# Variants of a minibinder against MSS4

The target is the guanine nucleotide exchange factor MSS4 from Digenea.

Target sequence: MAAIKATQQNGSVHGITNGEGRNLFDVCCPRCSSIVLKKCSANFTIKQQSLPVYAKKSELTNPTNEFPTDLLDQFWSVNDMYTFENVGFTHDVNSLRYLTCADCELGPIGFQDTNEGPPKVYYVALSRTTHKPSDSTESQ

Starting binder sequence: NELERYLKADEEKLSEIKSKGYVASESEMIFLREGIALLRRLIESEEYKNPSKAEYSELDIENMVLNVNAMLKRIIRRNQ

Computed backbone of the complex, before any changes:
Amino acid sequence: MAAIKATQQNGSVHGITNGEGRNLFDVCCPRCSSIVLKKCSANFTIKQQSLPVYAKKSELTNPTNEFPTDLLDQFWSVNDMYTFENVGFTHDVNSLRYLTCADCELGPIGFQDTNEGPPKVYYVALSRTTHKPSDSTESQ
Amino acid sequence: NELERYLKADEEKLSEIKSKGYVASESEMIFLREGIALLRRLIESEEYKNPSKAEYSELDIENMVLNVNAMLKRIIRRNQ
């Protein structure tokens, strides 16, 4: 009896996934709040990937450098680029395309590994986005 | 193919904007019409599948599809 609800933790992160591992809330740009992914449109995925620290798109395409990076491991995965509401891509940097917010051009908020697939997979970092309920309480 | 499916969805959204009389600027309408027309030529020709000959890479076409889709969604949202 006591263990009846213990197992959902594998598919859930901090109450932001549903029981099928999809995003429970809209996933938004942390700078401008533009929607990146509508609720229930992406899958939670554990994957190790180093991404540059937050920078402008123009700096991310600089061929010369070693950016400071963060090692990240929690992503929303997407298989259809029409799923995105507001995303831009950088040019490839060592087979990686970085995703940015199309409105403010800051990122990376995610990546695509061009060597992965088919099928193609796009990743949006949980730690580089916000996750808001789509309803009500903000009106106050 | 996936690109053809994406383009058809964009064409349907543009038709919705016109039929419902949603307000869009002249530059927005030019971008949408010219962008969709270019995408149709690129996708129907399939030259992007031959990198030695293609003017636009598959990546270029994907970026264009995303830009058109984002503009269509922005216009629809702004008119609601």

All structures and binding outcomes here are computed predictions, and none comes from an experiment.

## Round 1: arginine in place of Asn63

Asn63, on the binder's third helix, forms a hydrogen bond with target Arg97. With arginine here, predicted affinity is higher, and this variant becomes the template, the design on which further changes are made.

Arg63 lies against target Phe89 and His91 and hydrogen-bonds to the histidine, while binder Leu66 gains contact with target Val87. The longer side chain probably helps by combining a packing surface with a polar tip.

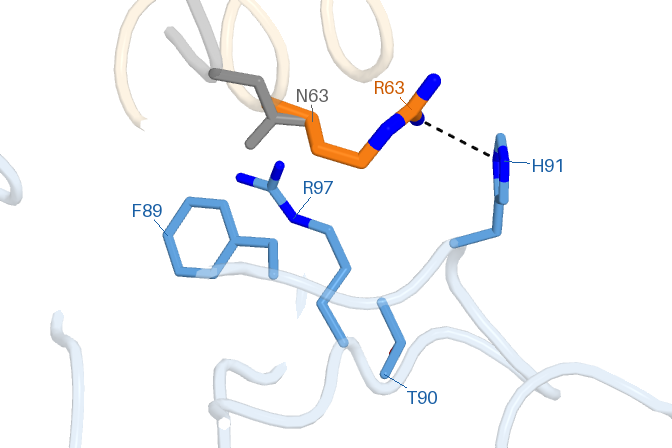
Arginine (orange) in place of Asn63 (gray), with target Phe89, Thr90, His91 and Arg97 in blue. Dashes in these pictures mark polar contacts in a single prediction; the text follows the consensus of the predictions, so the two can differ.

## Round 2: valine in place of Arg77

Near the end of helix 3, binder Arg77 makes a salt bridge with Glu85 in a target loop. The predicted effect of valine is strongly negative, so the template keeps its arginine.

The variant cannot be placed reliably on the target, leaving its contacts unknown. Loss of the charge pair is a likely cause, although valine's branched side chain also suits helices poorly.

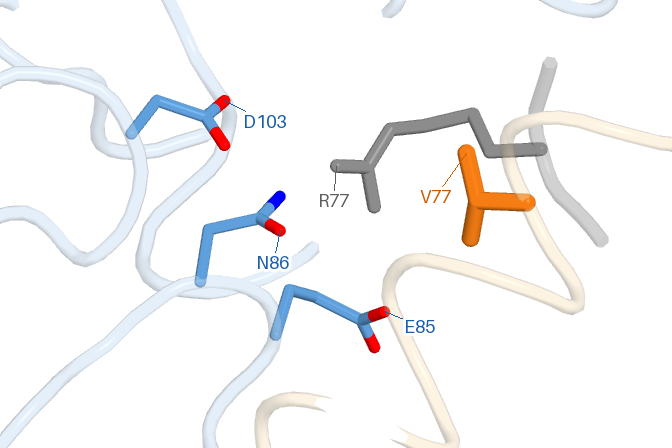
Valine in place of Arg77, with target Glu85, Asn86 and Asp103.

## Round 3: serine in place of Arg77

The same binder arginine, the partner of target Glu85, now gives way to a small polar residue. This variant is predicted to bind far worse and is set aside.

Again no dependable binding arrangement emerges. Serine and valine differ in polarity, but both lack arginine's reach and positive charge, which points to the salt bridge as the shared loss.

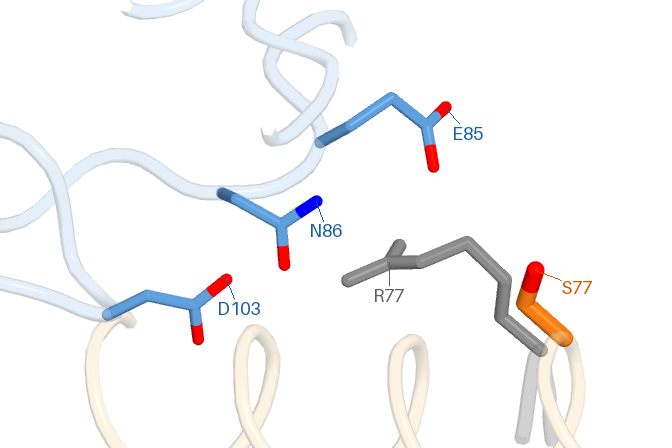
Serine in place of Arg77, shown with target Glu85, Asn86 and Asp103.

## Round 4: leucine in place of Tyr6

On helix 1, binder Tyr6 hydrogen-bonds to target Asp80 and rests against Asp80, Met81 and Tyr82. The leucine variant is a much poorer predicted binder, and Tyr6 stays.

The modelled complex is too uncertain to read contacts from. Leucine is hydrophobic but has neither a flat ring nor a side-chain hydrogen bond donor, and this partly polar patch may need both.

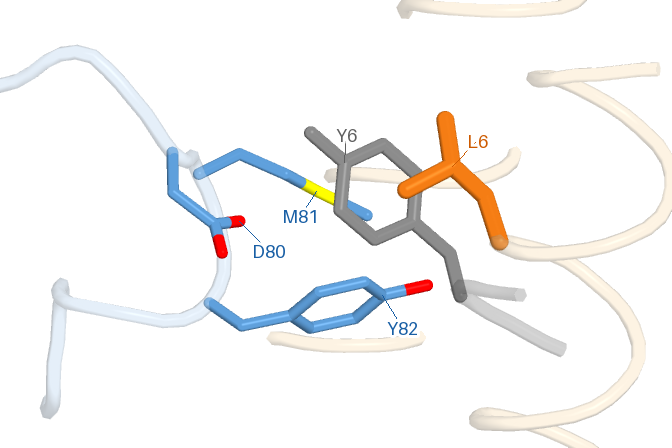
Leucine in place of Tyr6, with target Asp80, Met81 and Tyr82.

## Round 5: isoleucine in place of Glu62

Binder Glu62, on helix 3, forms salt bridges with target Arg97 and Lys120 and touches Met81. Predicted affinity is far lower with isoleucine, and the template stands.

The binder has no well-defined position on the target. Isoleucine could in principle suit the methionine, but it offers nothing to the positively charged residues, which probably explains the drop.

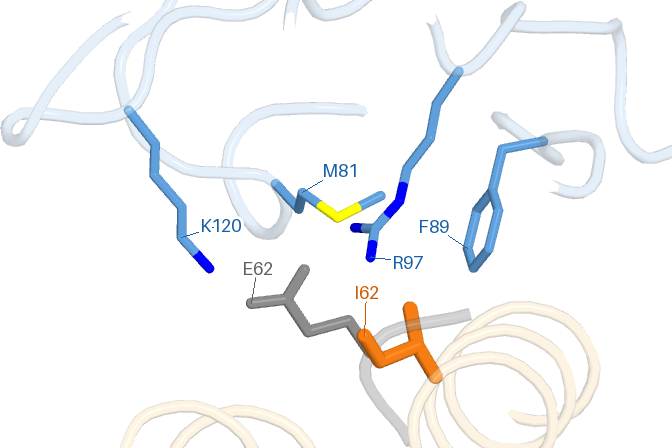
Isoleucine in place of Glu62, with target Met81, Phe89, Arg97 and Lys120.

## Round 6: tyrosine in place of Glu62

A ring with a hydroxyl replaces the binder glutamate that meets target Met81, Arg97 and Lys120. The predicted effect is sharply negative, and the change is dropped.

This variant also yields no trustworthy complex. Tyrosine can form hydrogen bonds and stack against arginine, but a bulky neutral group appears to be no substitute for the carboxylate.

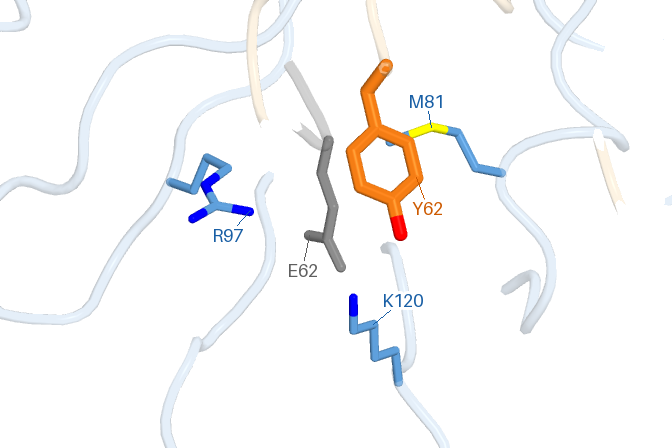
Tyrosine in place of Glu62, with target Met81, Arg97 and Lys120.

## Round 7: phenylalanine in place of Leu66

Leu66, on binder helix 3, sits against a hydrophobic patch formed by target Met81, Val87 and Phe89. With phenylalanine the design is predicted to bind much worse, so leucine remains.

The ring keeps those neighbours and adds target Tyr82, and binder Arg77 gains a hydrogen bond to target Asn86. However, binder Arg63 loses its packing with target Phe89 and its hydrogen bond to His91, and binder Arg74 loses its bond to target Asn86. The extra bulk may displace nearby side chains.

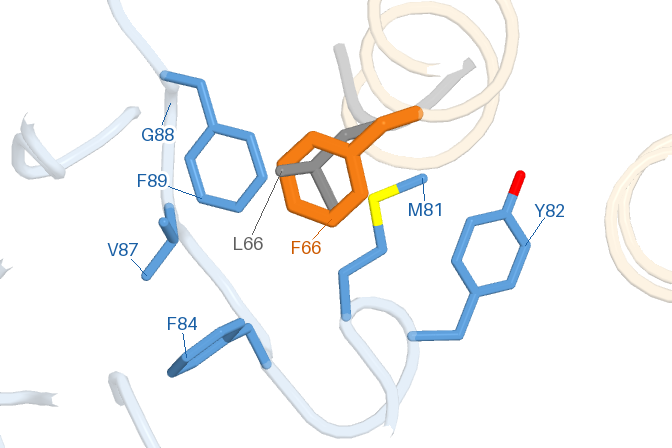
Phenylalanine in place of Leu66, with target residues including Met81, Tyr82, Val87 and Phe89.

## Round 8: glutamate in place of Arg63

This change reverses the charge of binder Arg63, which lies along target Phe89 and His91 and hydrogen-bonds to the latter. Predicted affinity is lower, and arginine is retained.

Glu63 still touches target Phe89 but no longer engages His91. Binder Val65 picks up target Met81, while the bond from binder Arg74 to target Asn86 disappears. Neither asparagine nor glutamate contacts the histidine, suggesting that this interaction is part of arginine's advantage.

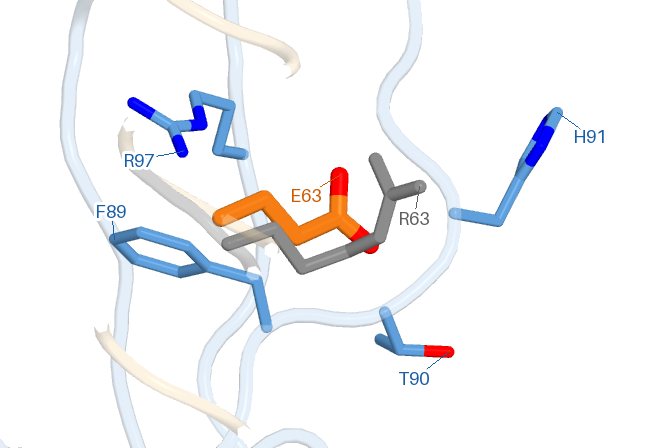
Glutamate in place of Arg63, with target Phe89, Thr90, His91 and Arg97.

## Round 9: valine in place of Asn67

Binder Asn67, on helix 3, only grazes target Gly88. Valine makes a far poorer predicted binder and is not carried forward.

Val67 has no consistent partner on the target. Binder Tyr6 gains a hydrogen bond to the backbone of target Met81, binder Lys73 gains a salt bridge with target Glu85, and binder Arg74 loses its bond to target Asn86. These shifts do not explain so large a drop.

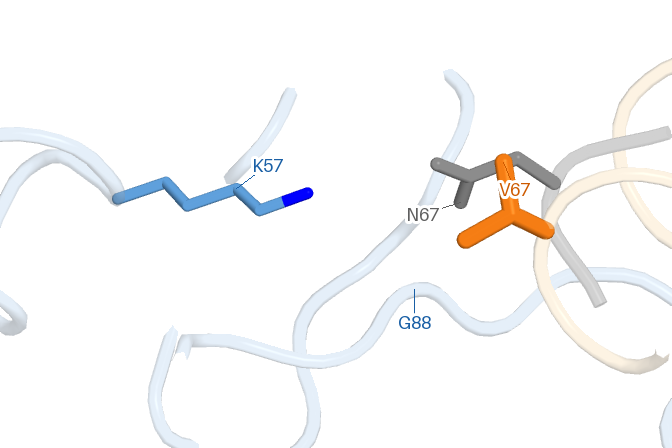
Valine in place of Asn67, with target Lys57 and Gly88.

## Round 10: arginine in place of Lys73

From helix 3, binder Lys73 hydrogen-bonds to the target backbone at Tyr82 and Phe84 and leans on Glu85. Arginine's predicted effect is strongly negative, and the template keeps lysine.

Arg73 holds the bond to target Tyr82 and forms a salt bridge with Glu85, but misses the Phe84 backbone. Binder Arg74 also loses its bond to target Asn86. Lysine's compact ammonium group may fit between the backbone carbonyls in a way that arginine's broad, flat tip cannot.

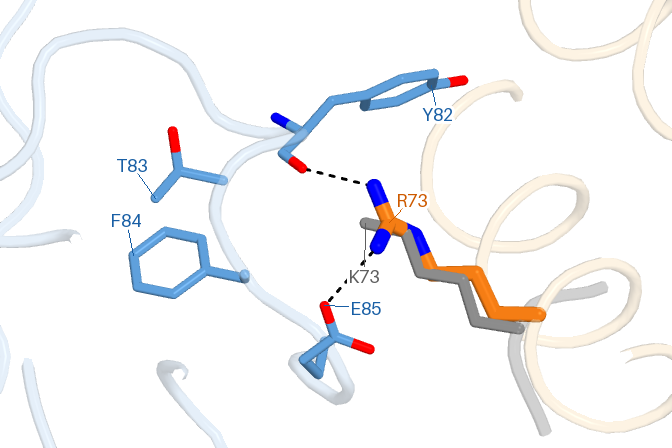
Arginine in place of Lys73, with target Tyr82, Thr83, Phe84 and Glu85.

## Round 11: tyrosine in place of Asn67

A large aromatic residue replaces the binder asparagine that brushes target Gly88. The variant is predicted to bind worse, leaving the template as it is.

Tyr67 hydrogen-bonds to target Lys57 and covers Gly88 and Ala102. Binder Tyr6, Arg63 and Lys73 gain polar contacts too, but binder Leu59 parts from target Thr114 and binder Arg74 loses its bond to target Asn86. Accommodating the ring may cost more than its contacts return, though the cause is unclear.

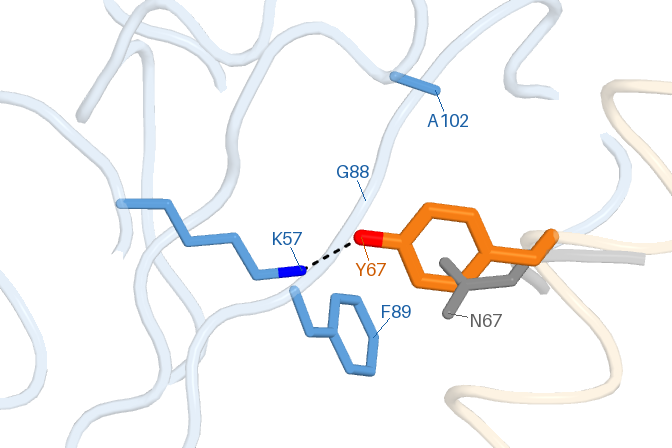
Tyrosine in place of Asn67, with target Lys57, Gly88, Phe89 and Ala102.

## Round 12: isoleucine in place of Ala9

Binder Ala9, on helix 1, touches Tyr82 in a helical stretch of the target. The predicted effect of isoleucine is positive. The template now carries Ile9 together with Arg63.

Ile9 meets the same tyrosine, and no new partners appear. A larger hydrophobic side chain probably covers the ring more fully than alanine's methyl group does.

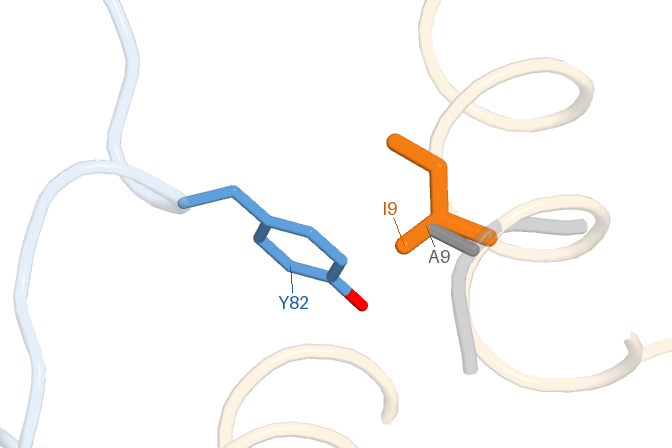
Isoleucine in place of Ala9, with target Tyr82.

## Round 13: isoleucine in place of Glu62

The change from round 5 recurs on the template containing Ile9, where binder Glu62 still touches target Met81 and pairs with Arg97 and Lys120. Predicted affinity is again far lower, and glutamate stays.

As before, the binder cannot be positioned with any certainty. The gain on helix 1 does not seem to make up for the missing salt bridges.

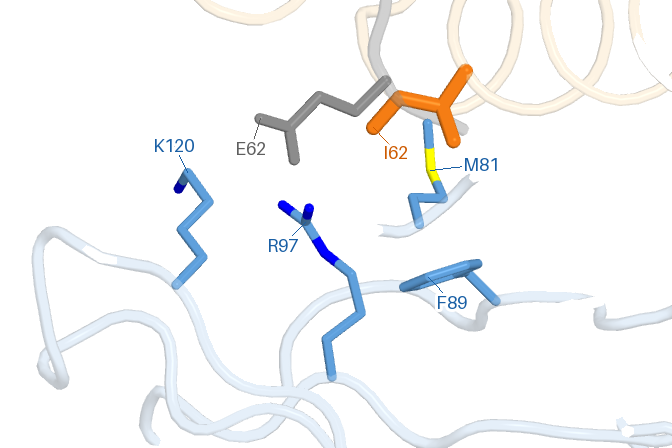
Isoleucine in place of Glu62, shown with target Met81, Phe89, Arg97 and Lys120.

## Round 14: tryptophan in place of Tyr6

Binder Tyr6 lies across target Asp80, Met81 and Tyr82, donating a hydrogen bond to the aspartate. With tryptophan the design is a much poorer predicted binder, and the change is discarded.

Trp6 still hydrogen-bonds to target Asp80 and contacts Met81 and Tyr82, losing only the packing against Asp80. That modest difference hardly accounts for the outcome, but the wider ring system may fit the site awkwardly.

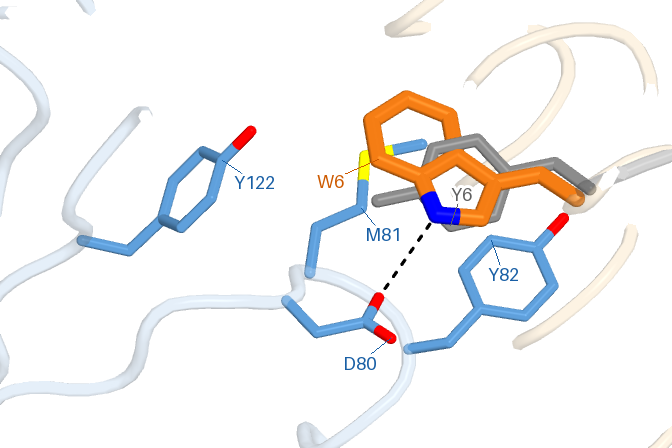
Tryptophan in place of Tyr6, with target Asp80, Met81, Tyr82 and Tyr122.

## Round 15: leucine in place of Arg74

On helix 3, binder Arg74 forms a salt bridge with target Asp103 and a hydrogen bond with Asn86, both in loops. The leucine variant is predicted to bind far worse and is not kept.

Leu74 makes only glancing contact with target Asp103, and binder Lys73 loses its bond to the backbone of target Tyr82. As at binder position 77, an acidic part of the target appears to need a long, positively charged partner.

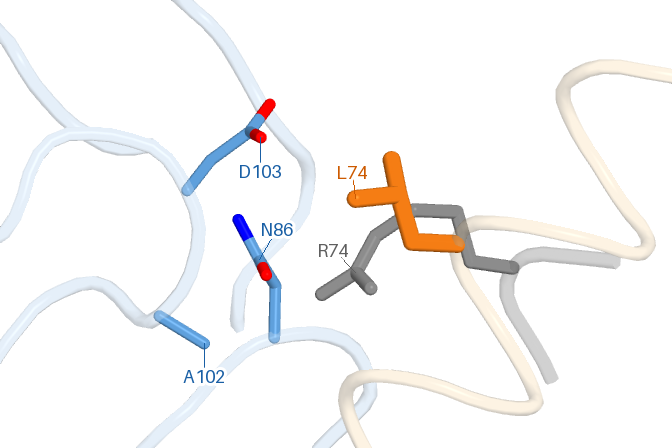
Leucine in place of Arg74, with target Asn86, Ala102 and Asp103.

## Round 16: leucine in place of Val65

Binder Val65, on helix 3, touches target Tyr82 and hydrogen-bonds to it through the binder backbone. Leucine gives a better predicted binder and joins Ile9 and Arg63 in the template.

Leu65 preserves those interactions and also reaches target Met81, while binder Leu66 gains contact with target Gly88. The longer side chain probably fills out the hydrophobic interface, and leucine's greater preference for helices may contribute.

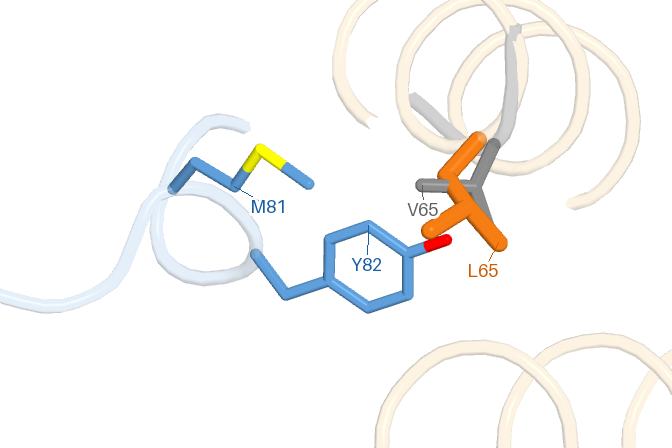
Leucine in place of Val65, with target Met81 and Tyr82.

## Round 17: glutamate in place of Asn67

In the current template, binder Asn67 is in faint contact with target Lys57 and Gly88. Predicted affinity is about the same with glutamate, so the template is unchanged.

Glu67 forms a salt bridge with target Lys57. The attraction may only just repay the cost of taking water from the charged groups and restraining their flexible side chains.

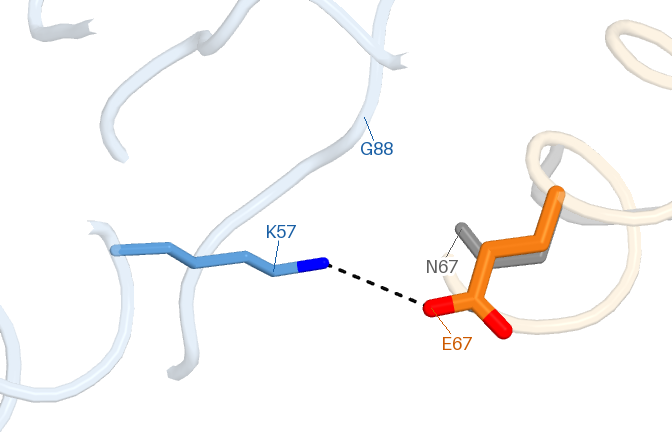
Glutamate in place of Asn67, with target Lys57 and Gly88.

## Round 18: histidine in place of Tyr6

Binder Tyr6 contacts target Asp80, Met81 and Tyr82, with hydrogen bonds to Asp80 and the Met81 backbone. The predicted effect of histidine is roughly neutral, and tyrosine stays in the template.

His6 keeps the bond to target Asp80 and the packing with Met81 and Tyr82, but not the other interactions. Taken with leucine and tryptophan, this suggests that the site suits a single aromatic ring able to donate a hydrogen bond.

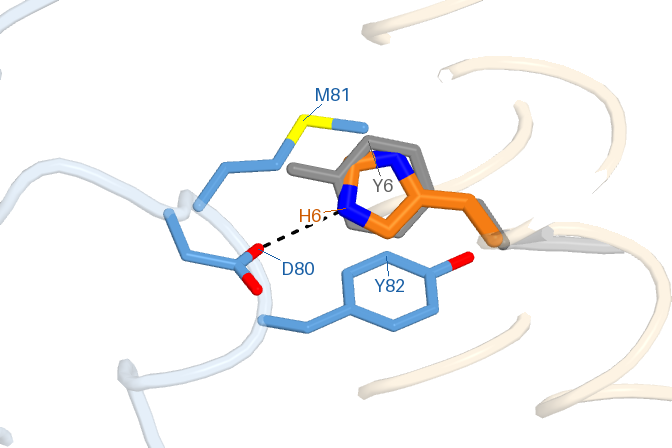
Histidine in place of Tyr6, with target Asp80, Met81 and Tyr82.

## Round 19: tyrosine in place of Asp60

Binder Asp60, on helix 3, scarcely reaches target His91. The tyrosine variant is predicted to bind about as well as the template and is not adopted.

Tyr60 makes no lasting contact with the target. This position probably lies too far to the side of the interface for the change to matter much.

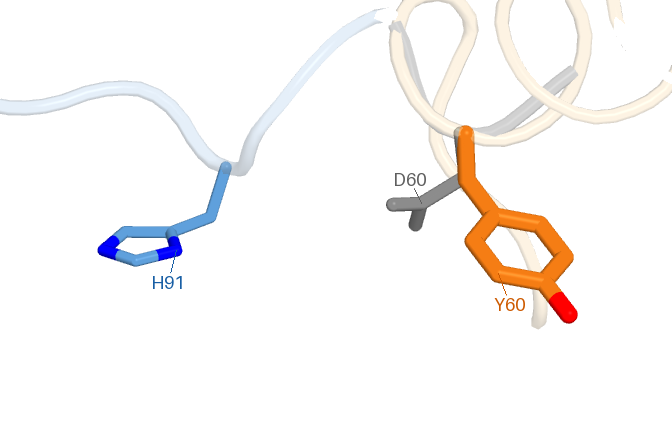
Tyrosine in place of Asp60, with target His91.

## The final design

The best design in the series is the template from round 16, with isoleucine in place of Ala9, arginine in place of Asn63 and leucine in place of Val65. It is predicted to bind far better than the starting design, and its interface is modelled with confidence.

Final binder sequence: NELERYLKIDEEKLSEIKSKGYVASESEMIFLREGIALLRRLIESEEYKNPSKAEYSELDIERMLLNVNAMLKRIIRRNQ

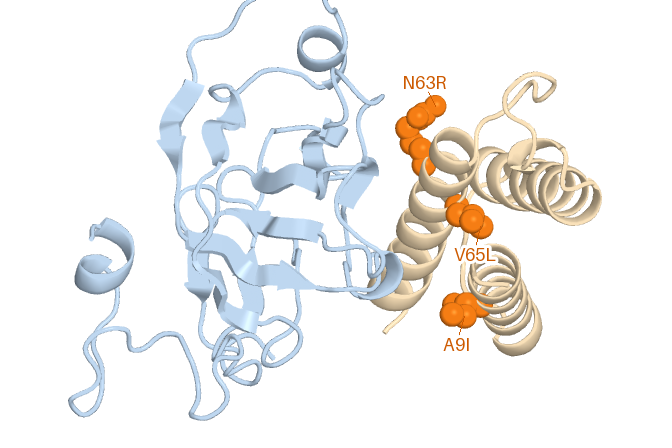
The whole final complex, with the target in pale blue, the binder in pale orange and the side chains that differ from the start as orange spheres.

## What MSS4 wants from a binder

The predictions favor well-fitted hydrophobic cover for target Met81, Tyr82 and the strand from Val87 to Phe89. Binder Ile9, Leu65 and Leu66 supply it, with Asp10 and Asn69 also contacting the target tyrosine. Binder position 6 does best with a hydrogen-bonding ring, tyrosine or histidine, facing target Asp80.

Around this patch, the predictions favor complementary charges: binder Glu62 for target Arg97 and Lys120, binder Arg74 for target Asp103, and binder Arg77 for target Glu85. Arginine at binder position 63 suits target Phe89 and His91, and lysine at binder position 73 suits the target backbone at Tyr82 and Phe84. Binder Arg5, Glu58 and Leu59 also make contacts, but like Asp10 and Asn69 they are not varied, so their importance is untested.

The changes to avoid, by these predictions, are uncharged residues at binder positions 62, 74 and 77, glutamate at 63, and valine or tyrosine at 67. Even seemingly mild changes are costly where the fit appears close: leucine or tryptophan at 6, phenylalanine at 66 and arginine at 73. Added contacts alone do not ensure higher predicted affinity, and the favored changes improve packing while leaving the neighbouring interactions in place.